Designing a minibinder against biotin carboxyl carrier protein

How does a small protein hold on to a surface that is both oily and acidic? This site on bacterial biotin carboxyl carrier protein, part of acetyl-CoA carboxylase, mixes hydrophobic side chains with carboxylates and exposed backbone. Burying the hydrophobic groups is generally favorable, but the polar ones need new partners to replace any water they lose.

The target sequence is: MDLDQLREVIEIFESSSLSEMEIEEKGTRFRLAKHKGGNSTISKEENSIIPEKEKIPSSTRDKEIEERSLFCVRSPLVGTFYRTSSPEEEPFIEVGDEVSVGQTLCIIEAMKVMNEITSEVAGKVKEILVENGHPVEYDQRLFLIRKD

The starting binder, 73 residues long, is: GNPYSAGPSIWPIRLIFRDPKRPPPLILEMEQEMPEFSLEMLRRVVRQAEMIARIRGYSEAIVIIREVKPGNQ

Predicted complex (target, then binder):
């Protein structure tokens, strides 16, 4: 690994939230670690004015479709959305199914790692927003669940 | 052919997730075949480790990538 490549590796590590990274190439081992010394969080802001907003609630009634009780499940990573664990299996869930907290809803596959996405709420599946086998982005909506 | 120089290297990758409140750690392992180290692969592995740690609530994430050199076994 040349110096330019090593510099990029250091930048990747420093901009990440990893605590440690080790790379061994051509018999040379590099170990990077972050000091965990209580550098917790220091946020200091000085604007105390929030000119809010006031909306003119002149009934825009084109969409009050029970959105008040809906929970939206979003993808936590970039990958490929699958509704099944393999092509021959039935989907984990279907529209109209009841789901429990912790129940598997789908898999997001990234770099050959299968990540089960579980529900954070109990309720009924109202809509599935992504097609099986299609790519998804970080924070992309996957499911709408009507909470119990 | 020459088996000692014929194929790309194998790069075992280990992701280790730890949290003081959750012994034991979660360990994921995978492999990549590459002729040489790739920054693009590193960026993808790092991002995935970050996301898994966040989703599963682990406070520490560690990425280990090692080359398995042909002919030095």
């Amino acid at each position: 690994m040349d110096l330019d490549q090593l510099r990029e590796v250091i930048e990747i590590f420093e901009s990440s939230s990893l605590s440690e990274m080790e790379i061994e190439e051509k018999g040379t081992r590099f170990r990077l670690a972050k000091h965990k010394g209580g550098n917790s969080t220091i946020s200091k802001e000085e604007n105390s004015i929030i000119p809010e907003k006031e909306k003119i609630p002149s009934s825009t009634r084109d969409k009050e479709i029970e959105e008040r009780s809906l929970f939206c499940v979003r993808s936590p990573l970039v990958g490929t959305f699958y509704r099944t664990s393999s092509p021959e299996e039935e989907p984990f869930i279907e529209v109209g199914d009841e789901v429990s907290v912790g129940q598997t809803l789908c898999i997001i596959e990234a770099m050959k790692v299968m990540n089960e996405i579980t529900s954070e709420v109990a309720g009924k599946v109202k809509e599935i927003l992504v097609e099986n086998g299609h790519p998804v982005e970080y924070d992309q909506r996957l499911f709408l669940i009507r909470k119990d | 052919g020459n088996p000692y120089s014929a194929g790309p290297s194998i790069w075992p990758i280990r992701l280790i997730f730890r949290d003081p409140k959750r012994p034991p750690p979660l360990i994921l392992e995978m492999e990549q075949e590459m002729p040489e180290f790739s920054l693009e692969m590193l960026r993808r592995v790092v991002r995935q480790a970050e996301m898994i740690a966040r989703i599963r609530g682990y406070s520490e994430a560690i990425v280990i990538i090692r080359e398995v050199k042909p002919g030095n076994q």

Every structure and every verdict on binding here is computed, not measured. Each mutant is built on the baseline, the best design so far, and compared with it. All mutations are in the binder. At the outset, its helix lies against the target's Val9, Ile12 and nearby loops, while its third strand pairs with target residues 19 to 24.

Is binding worse or better with Gln48 to Val, Glu60 to Tyr and Ile64 to Tyr?

Result: Worse, by prediction. In the helix, position 48 trades the target's Ala110 for Met114. The third-strand tyrosines keep their predecessors' partners, but the binder shifts and its Arg66 loses a salt bridge to target Glu22, which may contribute.

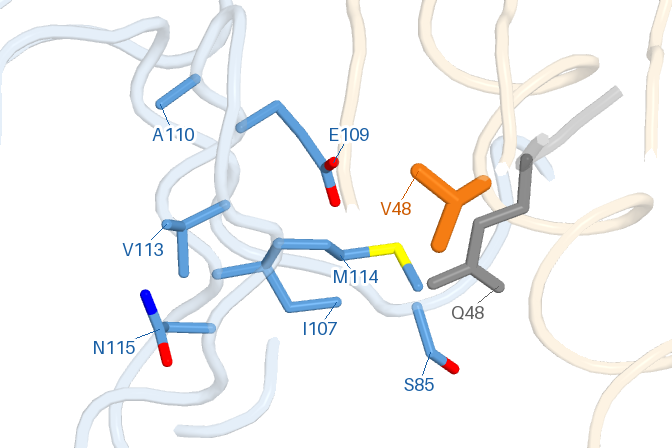
Gln48 to Val, with the old side chain gray, the new one orange and target residues, including Ala110 and Met114, blue. The close-ups each come from a single predicted structure, whose polar contacts are dashed; the description keeps to bonds found in a majority of the models.

Are Val63 to Leu and Glu67 to Arg likely to strengthen binding?

Result: No, they are probably neutral, so the baseline stays. Both third-strand positions keep their backbone hydrogen bonds. Arg67 gains a salt bridge to target Glu25 but approaches the target's positive Lys26, so the effects may cancel.

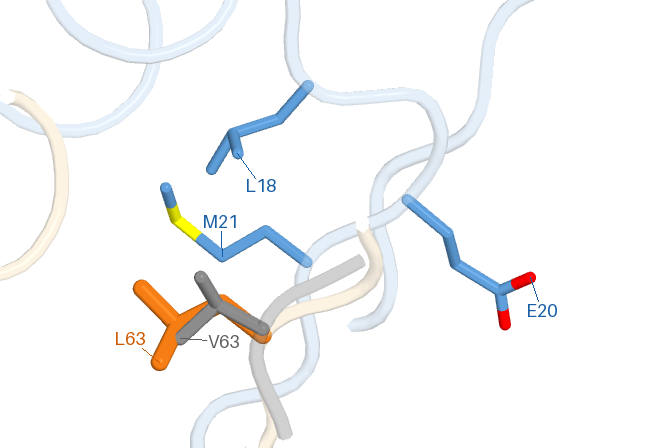
Val63 to Leu, with target Leu18, Glu20 and Met21.

What happens when the binder carries Trp11 to Phe and Glu67 to Gln?

Result: Binding probably stays level, and neither is kept. The smaller first-strand ring lets go of target Glu25, which the binder's Phe37 now touches. Gln67 preserves hydrogen bonds to the target backbone at Glu24 and Lys26, which require no charge.

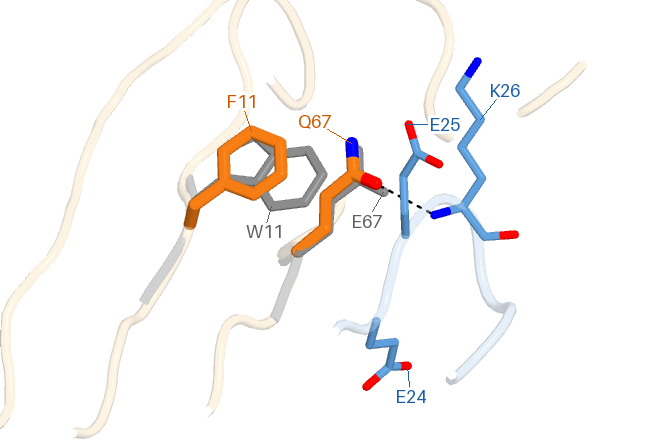
Glu67 to Gln and Trp11 to Phe, overlaid in the new pose, with target Glu24, Glu25 and Lys26.

Is Leu39 to Ser with Ile62 to Asn a favorable change?

Result: No, it is predicted to be unfavorable. Ser39 in the helix hydrogen-bonds to target Glu8 but gives up target Gln5, while Asn62 bonds to the backbone of target Glu20. The binder moves, and its Glu50 and Met51 lose contacts. The new polar bonds apparently fail to compensate.

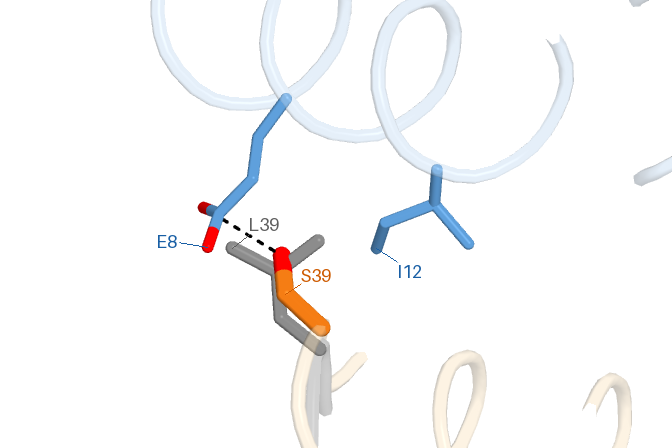
Leu39 to Ser, overlaid in the new pose, with target Glu8 and Ile12.

How should a mutant with Gln48 to Glu and Ile55 to Leu compare with the baseline?

Result: It is expected to bind worse. The pose changes, Glu48 settles against the target's Leu77 and Tyr138, and position 55 leaves target Pro76. A charge beside largely nonpolar groups could be costly, as could the lost packing.

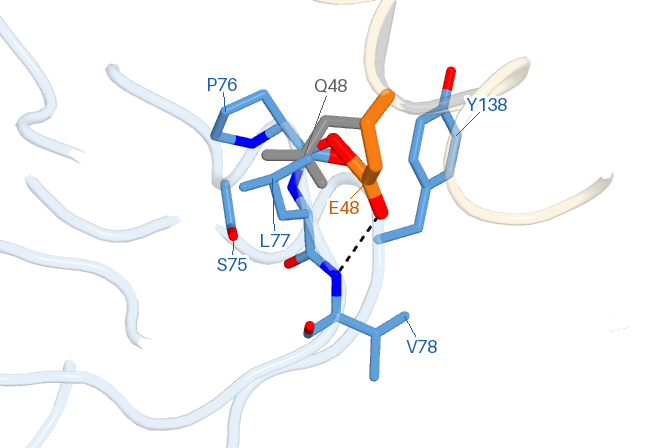
Gln48 to Glu, overlaid in the new pose, with target Leu77 and Tyr138.

What do Leu42 to Gly and Glu50 to Leu do to binding?

Result: They weaken predicted binding, and the mutant cannot be placed reliably. In the baseline, Leu42 nestles among the target's Val9, Ile12, Met21 and Ile23, and Glu50 hydrogen-bonds to target Ser17. Glycine removes that hydrophobic bulk and tends to loosen helices, while a leucine side chain cannot hydrogen-bond. Either might matter.

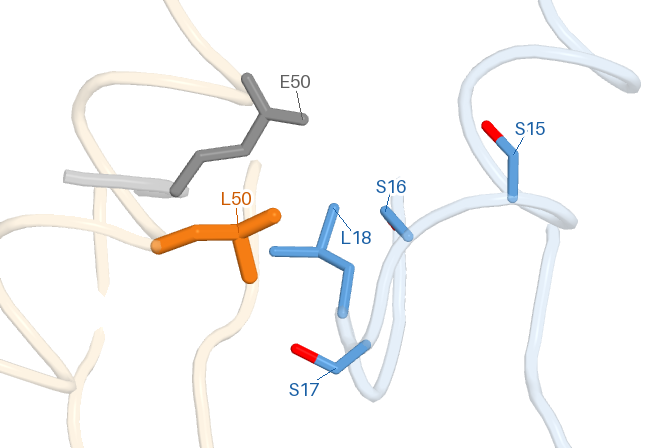
Glu50 to Leu, with target Ser16 and Ser17.

Is binding worse or better with Gln48 to Trp, Glu50 to His and Val63 to Arg?

Result: Far worse, as computed, with no trustworthy arrangement to inspect. Val63 ordinarily rests on the target's Leu18 and Met21, plausibly a poor home for a long, charged arginine, but the helix mutations may share the blame.

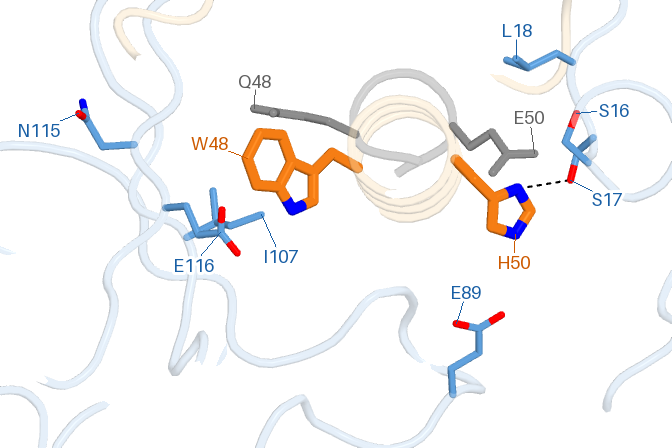
Gln48 to Trp and Glu50 to His, with target Ser16, Ser17, Ile107 and Asn115.

Are Leu39 to Tyr, Met51 to Arg and Glu60 to Lys likely to strengthen binding?

Result: No, they probably weaken it. The binder's placement is uncertain, leaving only the old contacts as clues. Met51 lies against the target's Pro76, Leu77 and Tyr138, a patch that may resist arginine's charge.

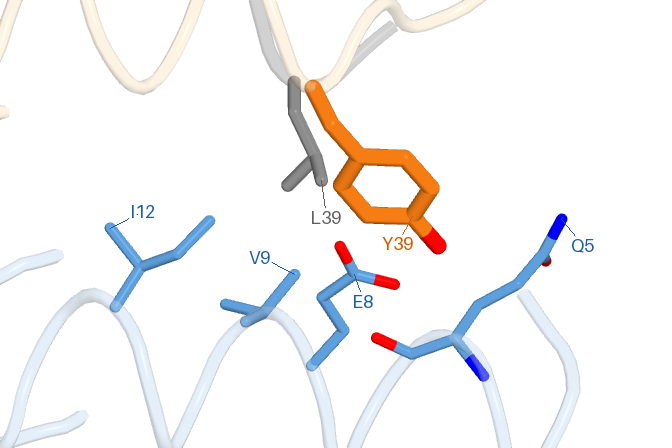
Leu39 to Tyr, with target Gln5, Glu8, Val9 and Ile12.

What happens when the binder carries Arg44 to Tyr and Gln48 to Asn?

Result: Binding probably improves, and this becomes the baseline. Where Arg44 has no lasting partner, Tyr44 reaches target Val78. Asn48, a helical turn away, leaves target Ala110 for Leu77, Val78 and Met111, and hydrogen-bonds to that valine's backbone. A ring and a short amide seem to suit loops offering both oily side chains and free backbone.

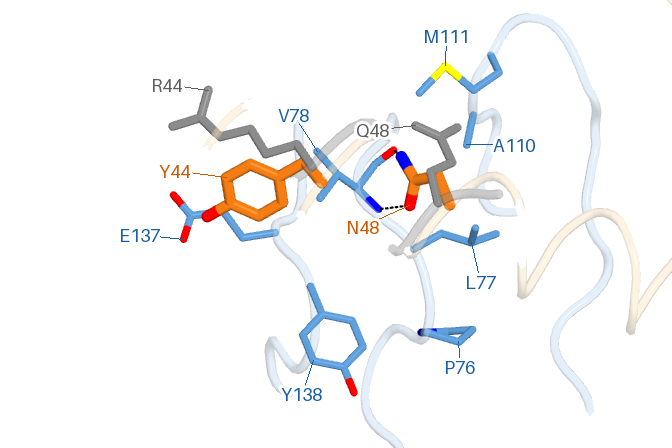
Gln48 to Asn and Arg44 to Tyr, with target Leu77, Val78 and Met111.

Would Phe37 to Pro, Ala61 to Gln and Ile62 to Val be favorable?

Result: No, the prediction is unfavorable. From its loop, Phe37 covers the target's Met1, Val9 and Ile23, whereas proline only grazes target Glu25. Gln61 adds hydrogen bonds to target Ser17, but the lost hydrophobic cover may outweigh them.

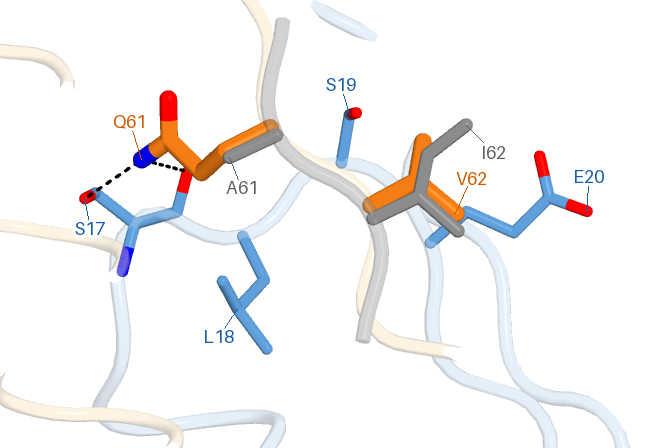
Ala61 to Gln and Ile62 to Val, with target Ser17 through Glu20.

How should a mutant with Leu28 to Ile and Ile55 to Lys fare against the baseline?

Result: It is expected to bind worse. Lys55 swaps a faint touch on target Leu77 for a salt bridge to target Asp139. However, the binder repositions, and residue 28 in its second strand loses target Val113, perhaps offsetting that gain.

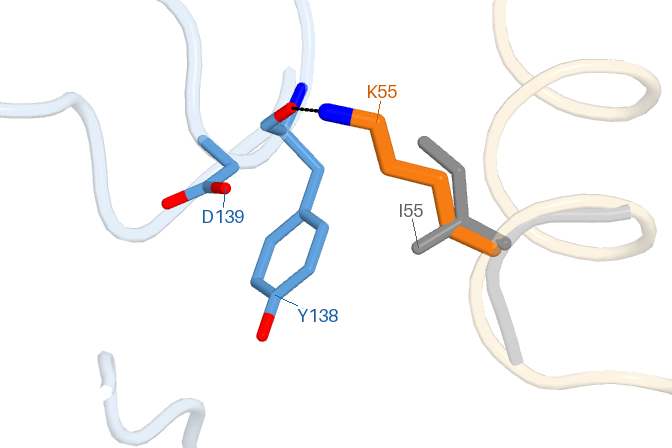
Ile55 to Lys, overlaid in the new pose, with target Tyr138 and Asp139.

What do Leu15 to His, Phe37 to Leu and Ile52 to Glu do to binding?

Result: They weaken modelled binding. Leu15 and Ile52 both touch target Met111, and their polar replacements do not. In the altered pose, Leu37 keeps the target's Ile23 but misses its Met1 and Val9. Reduced hydrophobic packing is a plausible cause.

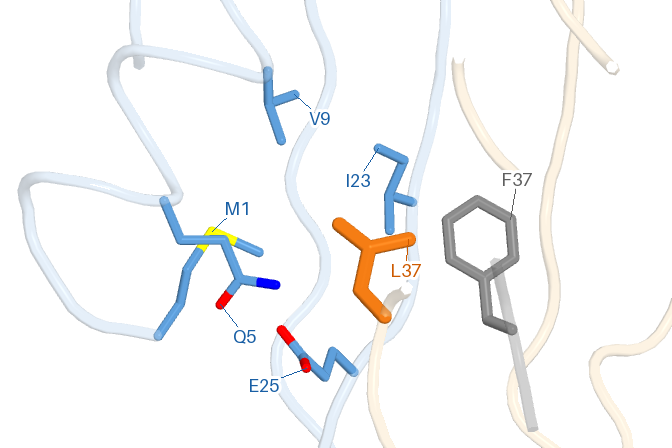
Phe37 to Leu, overlaid in the new pose, with target Met1, Val9 and Ile23.

On the current baseline, is binding worse or better with Trp11 to Phe and Glu67 to Gln?

Result: Neither; predicted binding is about the same, and the baseline stands. Again the binder's Phe37 takes over the contact with target Glu25, and Gln67 maintains the strand pairing.

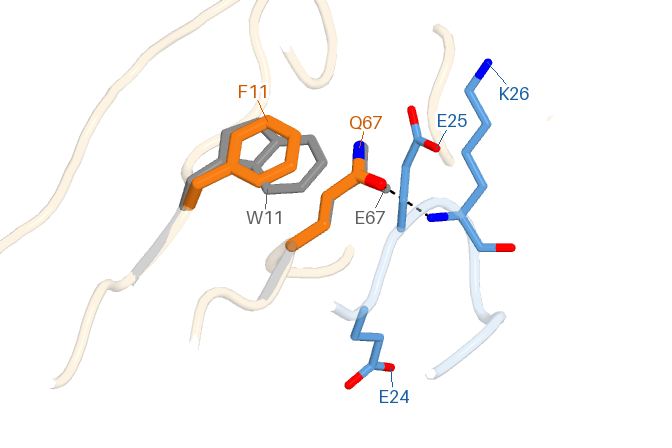
Glu67 to Gln and Trp11 to Phe, with target Glu24, Glu25 and Lys26.

Are Glu31 to Arg, Glu33 to Tyr and Ile55 to Lys likely to strengthen binding?

Result: Yes, the prediction improves, and all three join the baseline. Neither second-strand glutamate has a stable target partner. Now Arg31 forms a salt bridge and backbone pairing with target Glu116 and hydrogen-bonds to target Thr104. Tyr33 bonds to the same glutamate and pairs with the backbone of target Met114, while Lys55 bridges to target Asp139. The binder shifts, bringing its Leu28 and Met30 onto target Pro76. Better charge matching probably helps, though no mutation is tested alone.

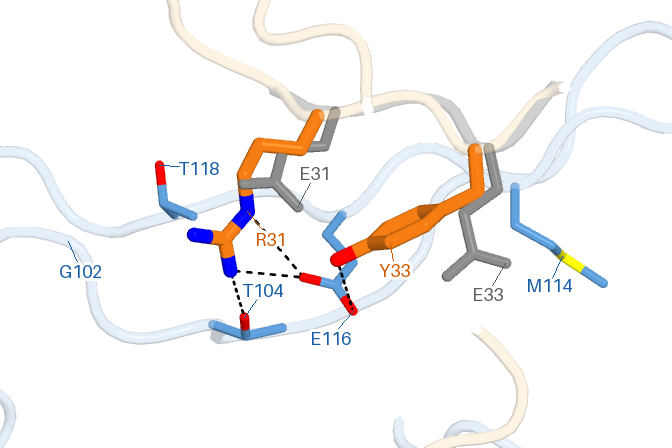
Glu31 to Arg and Glu33 to Tyr, overlaid in the new pose, with target Thr104, Met114 and Glu116.

What happens when the binder carries Asn2 to Pro and Leu28 to Ile?

Result: Binding probably improves, and both are carried forward. Loop position 2 has no consistent target contact before or after, and Ile28 touches target Pro76 as leucine does. These contacts do not explain the gain.

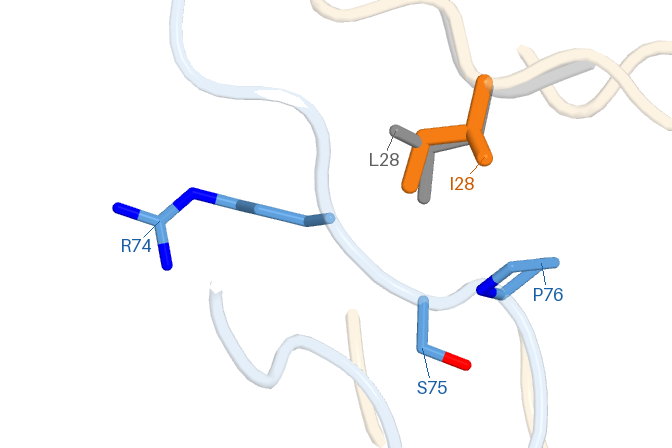
Leu28 to Ile, with target Arg74, Ser75 and Pro76.

Is Tyr33 to Glu with Tyr44 to Arg a favorable change?

Result: No, it is predicted to be strongly unfavorable. Position 33 loses target Glu116, possibly through charge repulsion. Tyr44 by now lies against the target's Leu77, Ala110 and Met111 and bonds to its Val78 backbone, whereas arginine merely brushes target Val113. The binder's Asn48 loses its hydrogen bond too. At least one tyrosine appears to matter greatly.

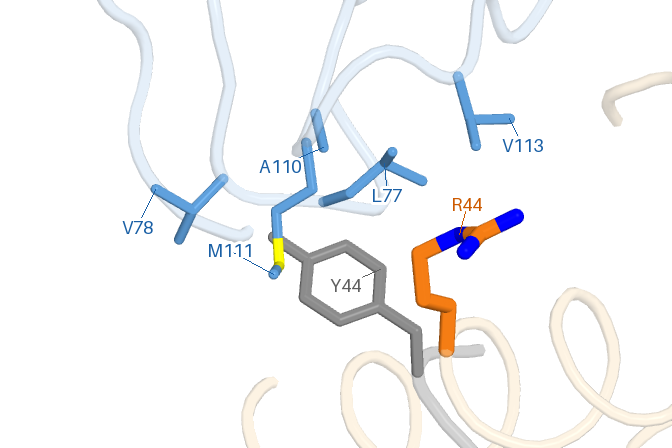
Tyr44 to Arg, with target Leu77, Val78, Ala110, Met111 and Val113.

How should a mutant with Pro12 to Asp and Ala61 to Gly compare with the baseline?

Result: It is expected to bind far worse. Local contacts do not show why: position 12 has no steady target partner either way, and Gly61 keeps the bonds to target Ser19. Elsewhere, the binder's Arg31 loses hydrogen bonds to target Thr104 and Glu116. Both mutations add backbone flexibility, which might unsettle the strands.

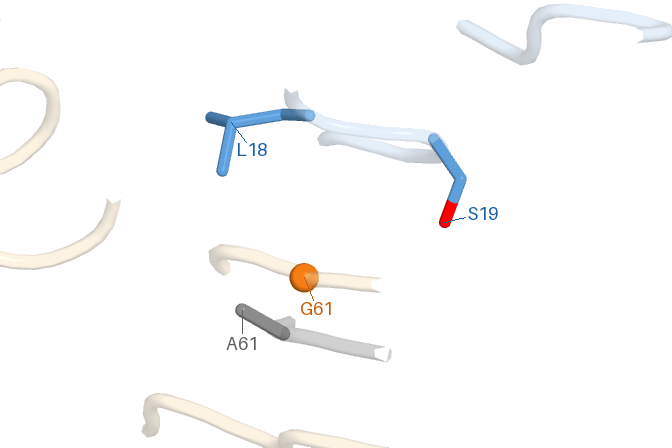
Ala61 to Gly, with target Leu18 and Ser19.

The best design overall carries Asn2 to Pro, Leu28 to Ile, Glu31 to Arg, Glu33 to Tyr, Arg44 to Tyr, Gln48 to Asn and Ile55 to Lys. Its interface is confidently modelled, and it is predicted to bind far better than the start.

Its sequence is: GPPYSAGPSIWPIRLIFRDPKRPPPLIIEMRQYMPEFSLEMLRYVVRNAEMIARKRGYSEAIVIIREVKPGNQ

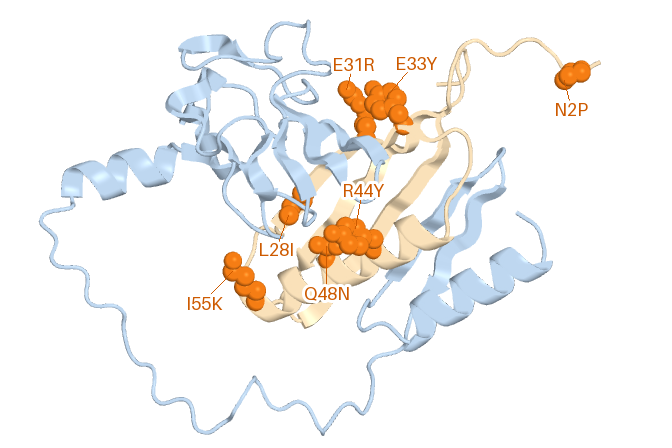
The final complex, with the target pale blue, the binder pale orange and side chains that differ from the start as orange spheres.

What does this target want? The predictions favor large hydrophobic side chains at binder positions 37 and 42, facing the target's Val9 and Ile23, and a strand paired along target residues 19 to 24, with valine or leucine at binder position 63. They favor Tyr44 and Asn48 against the target's Leu77 and Val78, Arg31 and Tyr33 at target Glu116, and, in that company, Lys55 at target Asp139. Binder positions 11 and 67 appear tolerant.

The predictions disfavor combinations that shrink the hydrophobic anchors or make them polar, put acid opposite acid, or replace Pro12 and Ala61 with more flexible residues. These are preferences for sets of residues, and context matters: Ile28 and Lys55 lower predicted binding as a pair on an earlier baseline, yet both belong to the best design.